Client: A proline sits within a helix of my target, a DUF1330 domain-containing protein from Actinomycetota. Its sequence is: MATLVVLSTPRVGEEEALQTYVQQVMPLLVGAGGTVVKRVGITDVVAGSPGPGFVFVMDFEKVTTIQDVFRSPAYAALIPVRDRGFERMEILITEDLPSTGG

My starting nanobody, numbered sequentially rather than by an antibody scheme, is: EVQLAESGGGLVEPGGSLRLSCAASGRGIGLRTLGWGRQAPGKQRELVATITSLGVAQYVDSVKGRFTISRDNAKNTVYLQMNSLKPEDTAVYYCNAVKYSFFYPPEESWGQGTQVTVSS

Structure prediction before any mutation:
């Protein structure tokens, strides 16, 4: 199991670019078998400096599945609109830590 | 409100071809991801092809190389060209539209369906 975690800060005044990015990246992620787990806004920072923004979480079968989406030409074409729509974007590919059972 | 109207289904022999059309309308339809799903008897409905508003197409493995999705943004119409049809492609085919948004869950709409039957 693999999990995509995105921390983002929308850029003020660039709502059209933000919506364009979301409209185009979500079908790539869902089409690769991704399932949305959580979509939350940050209200308070207890420690650290993540900045204001949002956390988006999506589950996938494998780490390589997520890597392939973000390495694809279709995703590469979205990077300019991503960078226009978001002041900050941290895209994290993670895998489950070991557990005692399933 | 989104409205989706499919056409082009029918009976065809194995190895044959059909072209499905879906007329789409509604607020913001040109920005939505359009697609086709199908439901065979006794099976769950599955998406088989999608195409974004920028023209990026995706397919499930079982139809890659045989089906081609395309869209005409001026007419708000999505097409599914189905070649090399097999009996296992027999299903009701549904047009699909999805709006993805940053703050809200996706909004999904389906058409009423058009029957495709592949048999000799």
């Amino acid at each position: 199991m693999a999990t995509l975690v995105v921390l983002s800060t929308p850029r003020v005044g660039e709502e059209e670019a933000l919506q364009t990015y979301v409209q185009q990246v979500m079908p790539l992620l869902v089409g690769a078998g991704g399932t949305v787990v959580k979509r939350v806004g940050i209200t308070d920072v207890v420690a650290g400096s993540p900045g204001p923004g949002f956390v988006f979480v999506m589950d996938f079968e494998k780490v390589t599945t997520i890597q392939d989406v973000f390495r694809s030409p279709a995703y590469a074409a979205l990077i300019p609109v991503r960078d226009r729509g978001f002041e900050r974007m941290e895209i994290l590919i993670t895998e489950d830590l070991p557990s005692t059972g399933g | 409100e989104v409205q989706l109207a499919e056409s082009g289904g029918g009976l065809v022999e194995p190895g044959g071809s059909l072209r499905l059309s879906c007329a789409a309308s509604g607020r913001g339809i040109g920005l939505r991801t359009l697609g086709w799903g199908r439901q065979a008897p006794g099976k769950q409905r599955e998406l088989v092809a999608t195409i974004t508003s920028l023209g990026v197409a995706q397919y499930v493995d079982s139809v890659k190389g045989r089906f081609t999705i395309s869209r005409d943004n001026a007419k708000n119409t999505v097409y599914l060209q189905m070649n090399s049809l097999k009996p296992e492609d027999t299903a009701v085919y549904y047009c699909n539209a999805v709006k993805y948004s940053f703050f809200y869950p996706p909004e999904e709409s389906w058409g009423q369906g058009t029957q495709v039957t592949v048999s000799s």

Consultant: That proline is target P27. The binder's CDR1, CDR2 and CDR3 loops face the helical surface around it, and CDR3 also reaches neighboring strands. All structures and effects here come from comparing computed models, and none is measured.

Client: What does L31→N do in CDR1? The leucine only grazes target Q23.

Consultant: It is predicted to improve binding and becomes the incumbent. Asparagine lightly touches target Q23 and Q24. An amide may suit these polar neighbors better, though such faint contacts explain little.

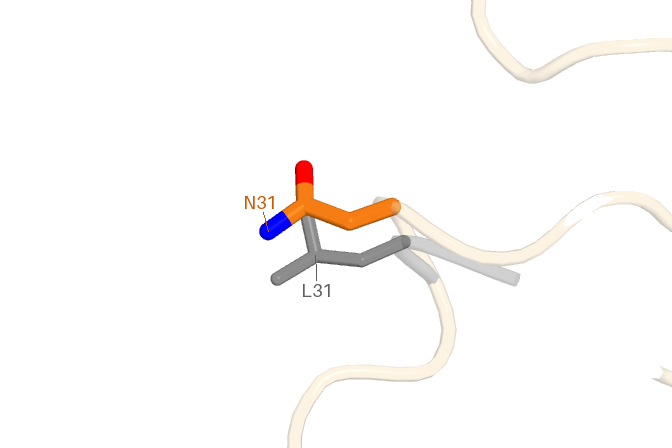
Binder L31→N, with the old side chain gray and the new orange; target residues, blue in other close-ups, are too distant to appear. The close-ups each come from a single predicted structure, whose polar contacts are dashed; only those that persist from model to model count as bonds in the text.

Client: And K99→P in CDR3, where lysine just brushes target Q23?

Consultant: That is predicted to be strongly deleterious, with no reliable docking. Proline restricts the backbone and lacks an amide hydrogen, which may distort the loop.

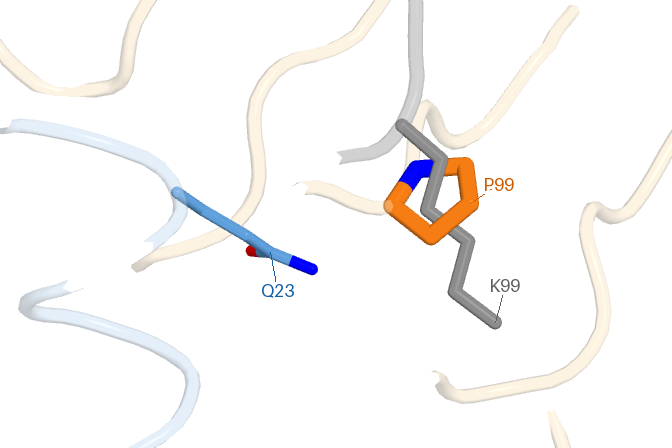
Binder K99→P beside target Q23.

Client: What about Y100→Q/F102→M in CDR3? Tyrosine lies against target V22, Q23, M26 and P27, with a backbone hydrogen bond to Q23. Phenylalanine nestles among target P10, L18, V22, F54 and F86.

Consultant: The pair is predicted to destabilize the complex severely, leaving the binder's placement uncertain. Losing both rings probably removes much nonpolar packing, but this trial cannot separate their roles.

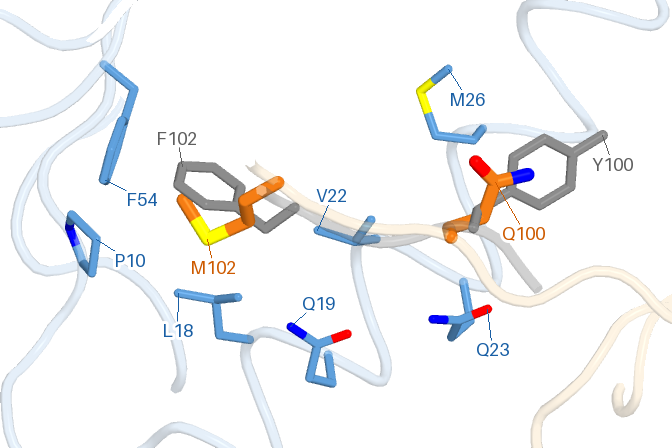
Binder Y100→Q/F102→M with target L18, V22, M26 and F54.

Client: Take K99→L/P105→E, also in CDR3. The old residues skim target Q23 and R39, respectively.

Consultant: This design is predicted to bind more tightly and takes over as incumbent. Leucine rests against Q23, glutamate forms a salt bridge with R39, and binder T33 meets target P27. Closer packing and charge pairing could both contribute.

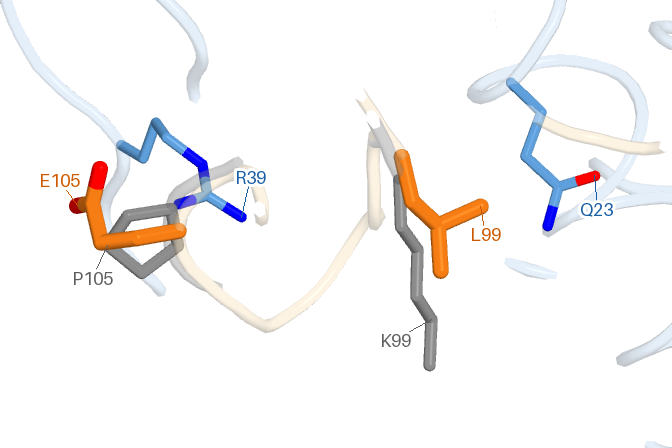
Binder K99→L/P105→E with target Q23 and R39.

Client: In this incumbent, binder Y100 covers target M26, P27 and V30. What happens with Y100→G?

Consultant: Affinity is expected to drop sharply, and no dependable binding mode emerges. Glycine offers no side chain to cover that nonpolar patch and may loosen the loop.

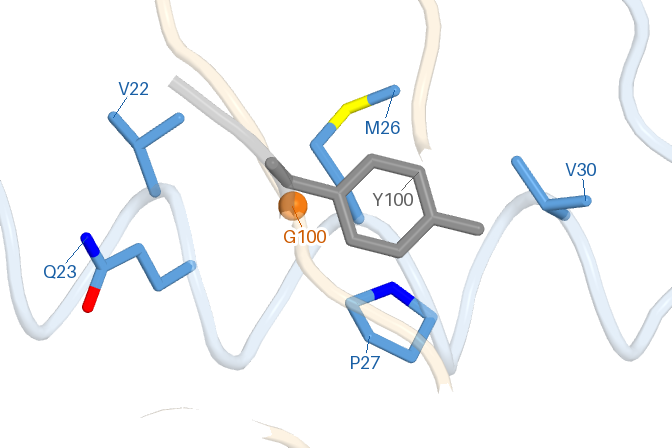
Binder Y100→G opposite target M26, P27 and V30.

Client: How about Q58→H in CDR2? Glutamine contacts target G31 and hydrogen-bonds to the backbone of target L28.

Consultant: It is predicted to be neutral, so the incumbent stays. Histidine keeps the G31 contact, but the hydrogen bond goes and binder V56 leaves target A74. Neither loss seems decisive.

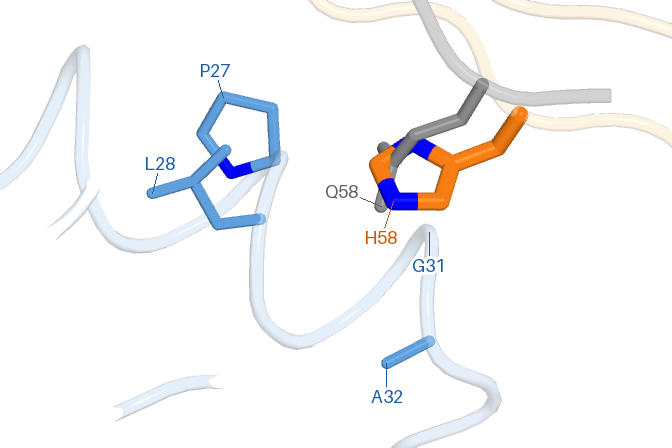
Binder Q58→H near target L28 and G31.

Client: Suppose Y100→L replaces the ring over target M26, P27 and V30?

Consultant: The design is predicted to bind far more weakly. Leucine reaches M26 and V30 and makes a backbone hydrogen bond to target Q23, but misses P27. The binder shifts, with its F102 leaving target P10 for Y21, V25 and M26. Hydrophobicity alone appears insufficient.

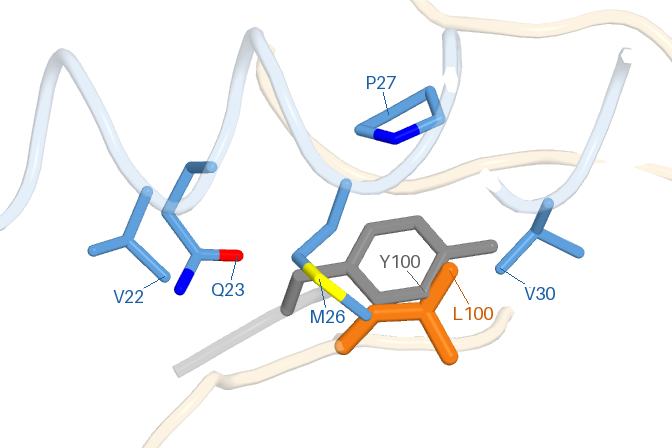
Binder Y100→L with target Q23, M26, P27 and V30.

Client: And Y100→N, putting an amide on that same patch?

Consultant: It is predicted to impair binding greatly. Asparagine touches M26 and makes the backbone bond to Q23, but loses P27 and V30. Binder F102 also parts from target P10, L18 and F54, suggesting that the tyrosine helps position it.

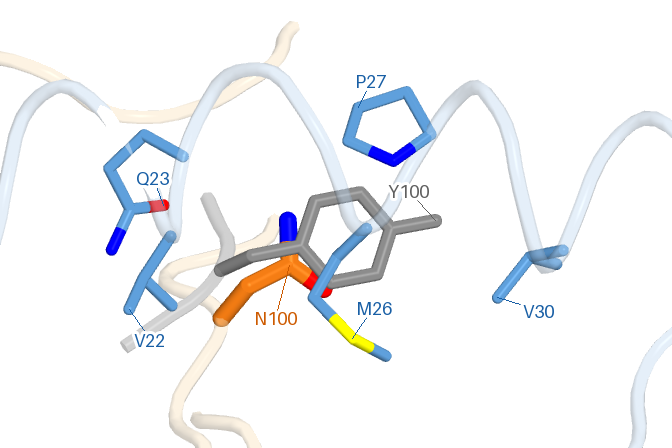
Binder Y100→N beside target Q23, M26 and P27.

Client: What of Q58→Y, replacing the glutamine that touches target G31 and bonds to the L28 backbone?

Consultant: That is expected to reduce affinity. Tyrosine leans on L28 and G31 without the hydrogen bond. Histidine loses that bond at no clear cost, so the larger ring may be the difficulty.

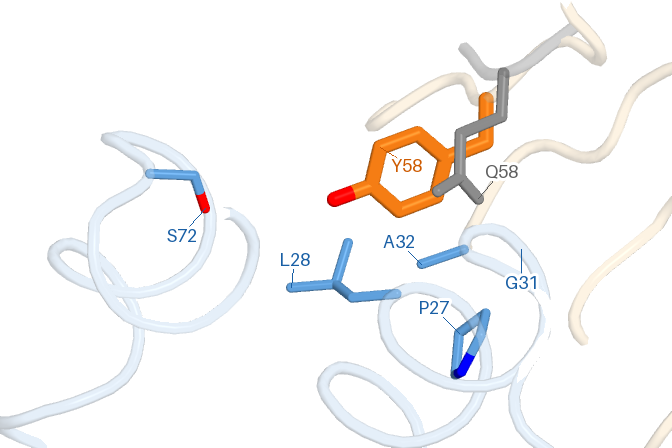
Binder Q58→Y near target L28, G31 and A32.

Client: Consider N31→F/S53→R. The CDR1 asparagine now rests on target Q23, and the CDR2 serine hydrogen-bonds to target Q24.

Consultant: Together they are predicted to destabilize the complex. Phenylalanine contacts target Q19 and Q23, while arginine only skims Q24, without the bond. Binder T33, V56 and F102 lose target P27, A74 and P10, respectively, despite new contacts elsewhere. Added bulk at either position may unsettle the fit.

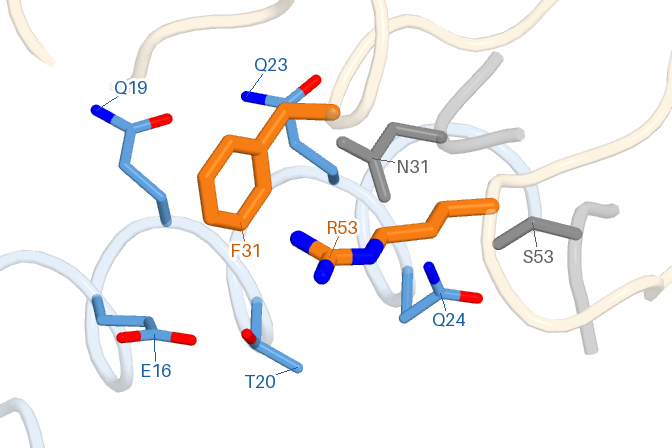
Binder N31→F/S53→R with target Q19, Q23 and Q24.

Client: How does Y100→S fare where the ring spans target M26, P27 and V30?

Consultant: It is predicted to be highly deleterious. Serine touches M26 and bonds through the backbone to Q23, but covers neither P27 nor V30, and binder F102 again leaves target P10. The backbone bond apparently cannot compensate for the ring.

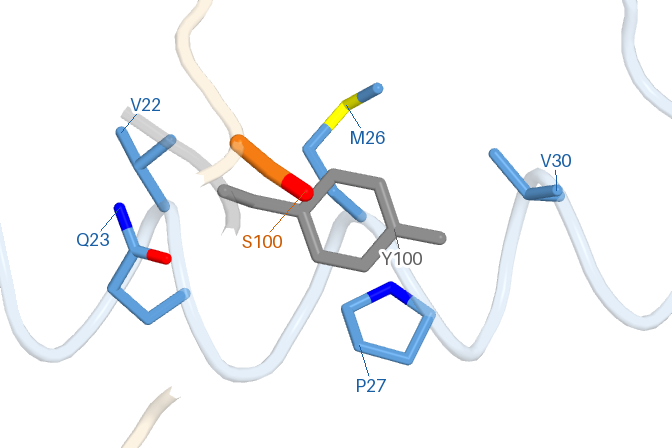
Binder Y100→S facing target Q23, M26 and P27.

Client: And Y100→I against those same residues?

Consultant: Binding is predicted to be much weaker, with no trustworthy arrangement of the chains. A branched side chain probably cannot reproduce tyrosine's broad, flat face.

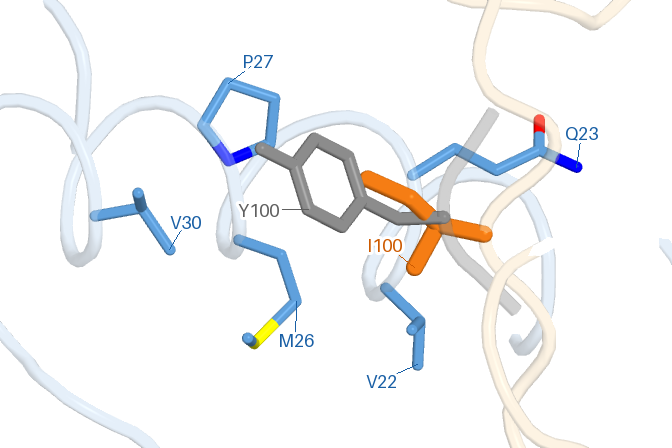
Binder Y100→I near target M26, P27 and V30.

Client: What follows from F102→I/E105→R? Phenylalanine fills the pocket of target P10, L18, V22, F54 and F86, with a backbone hydrogen bond to Q19. Glutamate pairs with target R39.

Consultant: The combination is predicted to impair binding. Isoleucine retains only F54 and F86, and arginine scarcely meets R39, ending the salt bridge. An underfilled pocket and like-charge repulsion are both plausible causes.

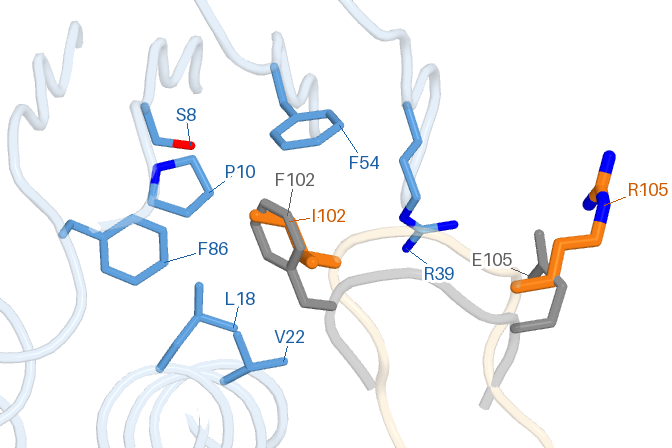
Binder F102→I/E105→R with target R39, F54 and F86.

Client: What about F102→Q alone in that pocket?

Consultant: It is expected to reduce affinity drastically. Glutamine touches only target L18 and lacks the backbone bond to Q19. A polar amide is probably a poor match for these nonpolar walls.

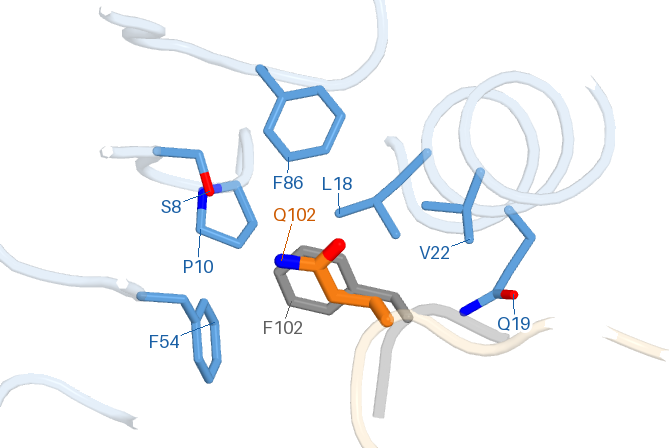
Binder F102→Q among target P10, L18, V22, F54 and F86.

Client: And Y104→D, where the CDR3 tyrosine makes glancing contact with target R39?

Consultant: The predicted effect is neutral, and the incumbent stands. Aspartate gains a backbone hydrogen bond to R39 but no salt bridge, perhaps because binder E105 already pairs with that charge.

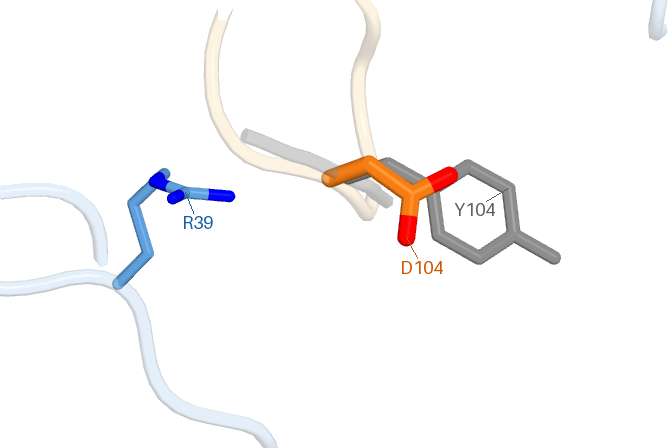
Binder Y104→D beside target R39.

Client: How about Y100→P/F102→L, replacing the rings on the target's M26–P27 patch and in its F54–F86 pocket?

Consultant: A large destabilization of the complex is predicted, and the docking becomes unreliable. Both aromatic surfaces disappear and proline may bend the loop, though their separate effects are unknown.

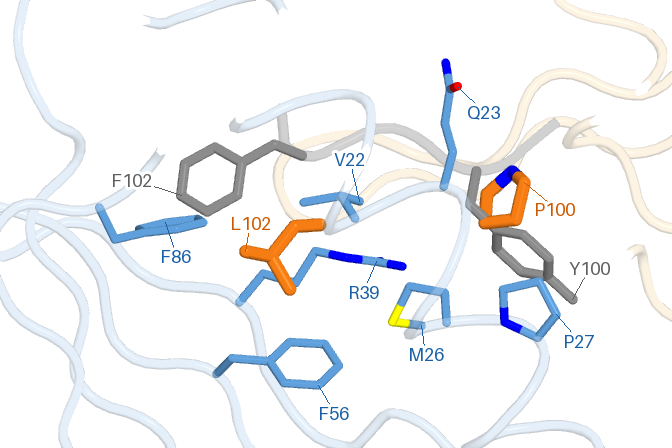
Binder Y100→P/F102→L with target V22, M26, P27 and F86.

Client: What does F103→Y do? This CDR3 phenylalanine lies against target F54.

Consultant: It is predicted to be beneficial and becomes the incumbent. Tyrosine keeps the F54 contact. Its hydroxyl might suit a partly exposed position, but the contacts do not explain the gain.

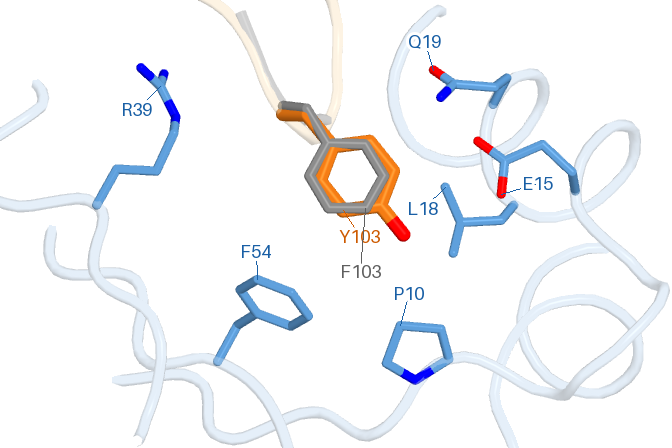
Binder F103→Y near target E15, R39 and F54.

Client: Which design comes out best overall?

Consultant: The one carrying L31→N/K99→L/F103→Y/P105→E. It has a confidently modelled interface and is predicted to bind far more tightly than the start. Its sequence is: EVQLAESGGGLVEPGGSLRLSCAASGRGIGNRTLGWGRQAPGKQRELVATITSLGVAQYVDSVKGRFTISRDNAKNTVYLQMNSLKPEDTAVYYCNAVLYSFYYEPEESWGQGTQVTVSS

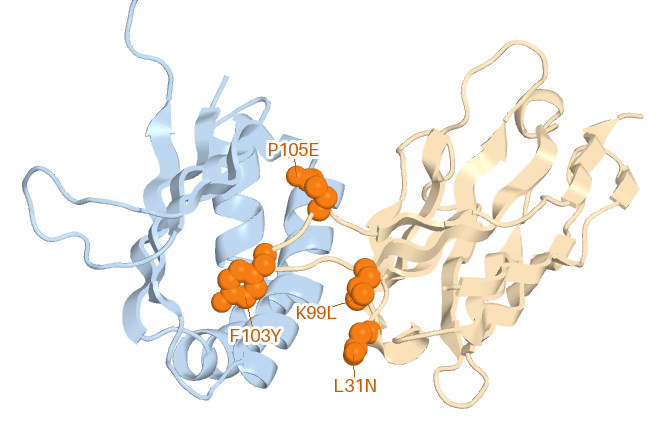
The final complex, with the target pale blue, the binder pale orange and the side chains that differ from the start as orange spheres.

Client: So what does this target want from a binder?

Consultant: The predictions favor aromatic anchors in CDR3: binder Y100 across target M26 and P27, and binder F102 in the pocket of target P10, L18, V22, F54 and F86. Beside them, they favor tyrosine at binder 103 against target F54. Leucine at binder 99 against target Q23 and glutamate at binder 105 opposite target R39 are favored as a pair.

Around the edge, modest polar side chains suit the models: binder N31 and S53 by target Q23 and Q24, and glutamine or histidine at binder 58 by target G31. Binder 104 tolerates tyrosine or aspartate.

The predictions argue against small, polar or aliphatic residues at binder 100, glutamine at 102, proline at 99 and tyrosine at 58. They also disfavor added bulk at 31 and 53 together, and a smaller residue at 102 combined with a positive charge facing target R39.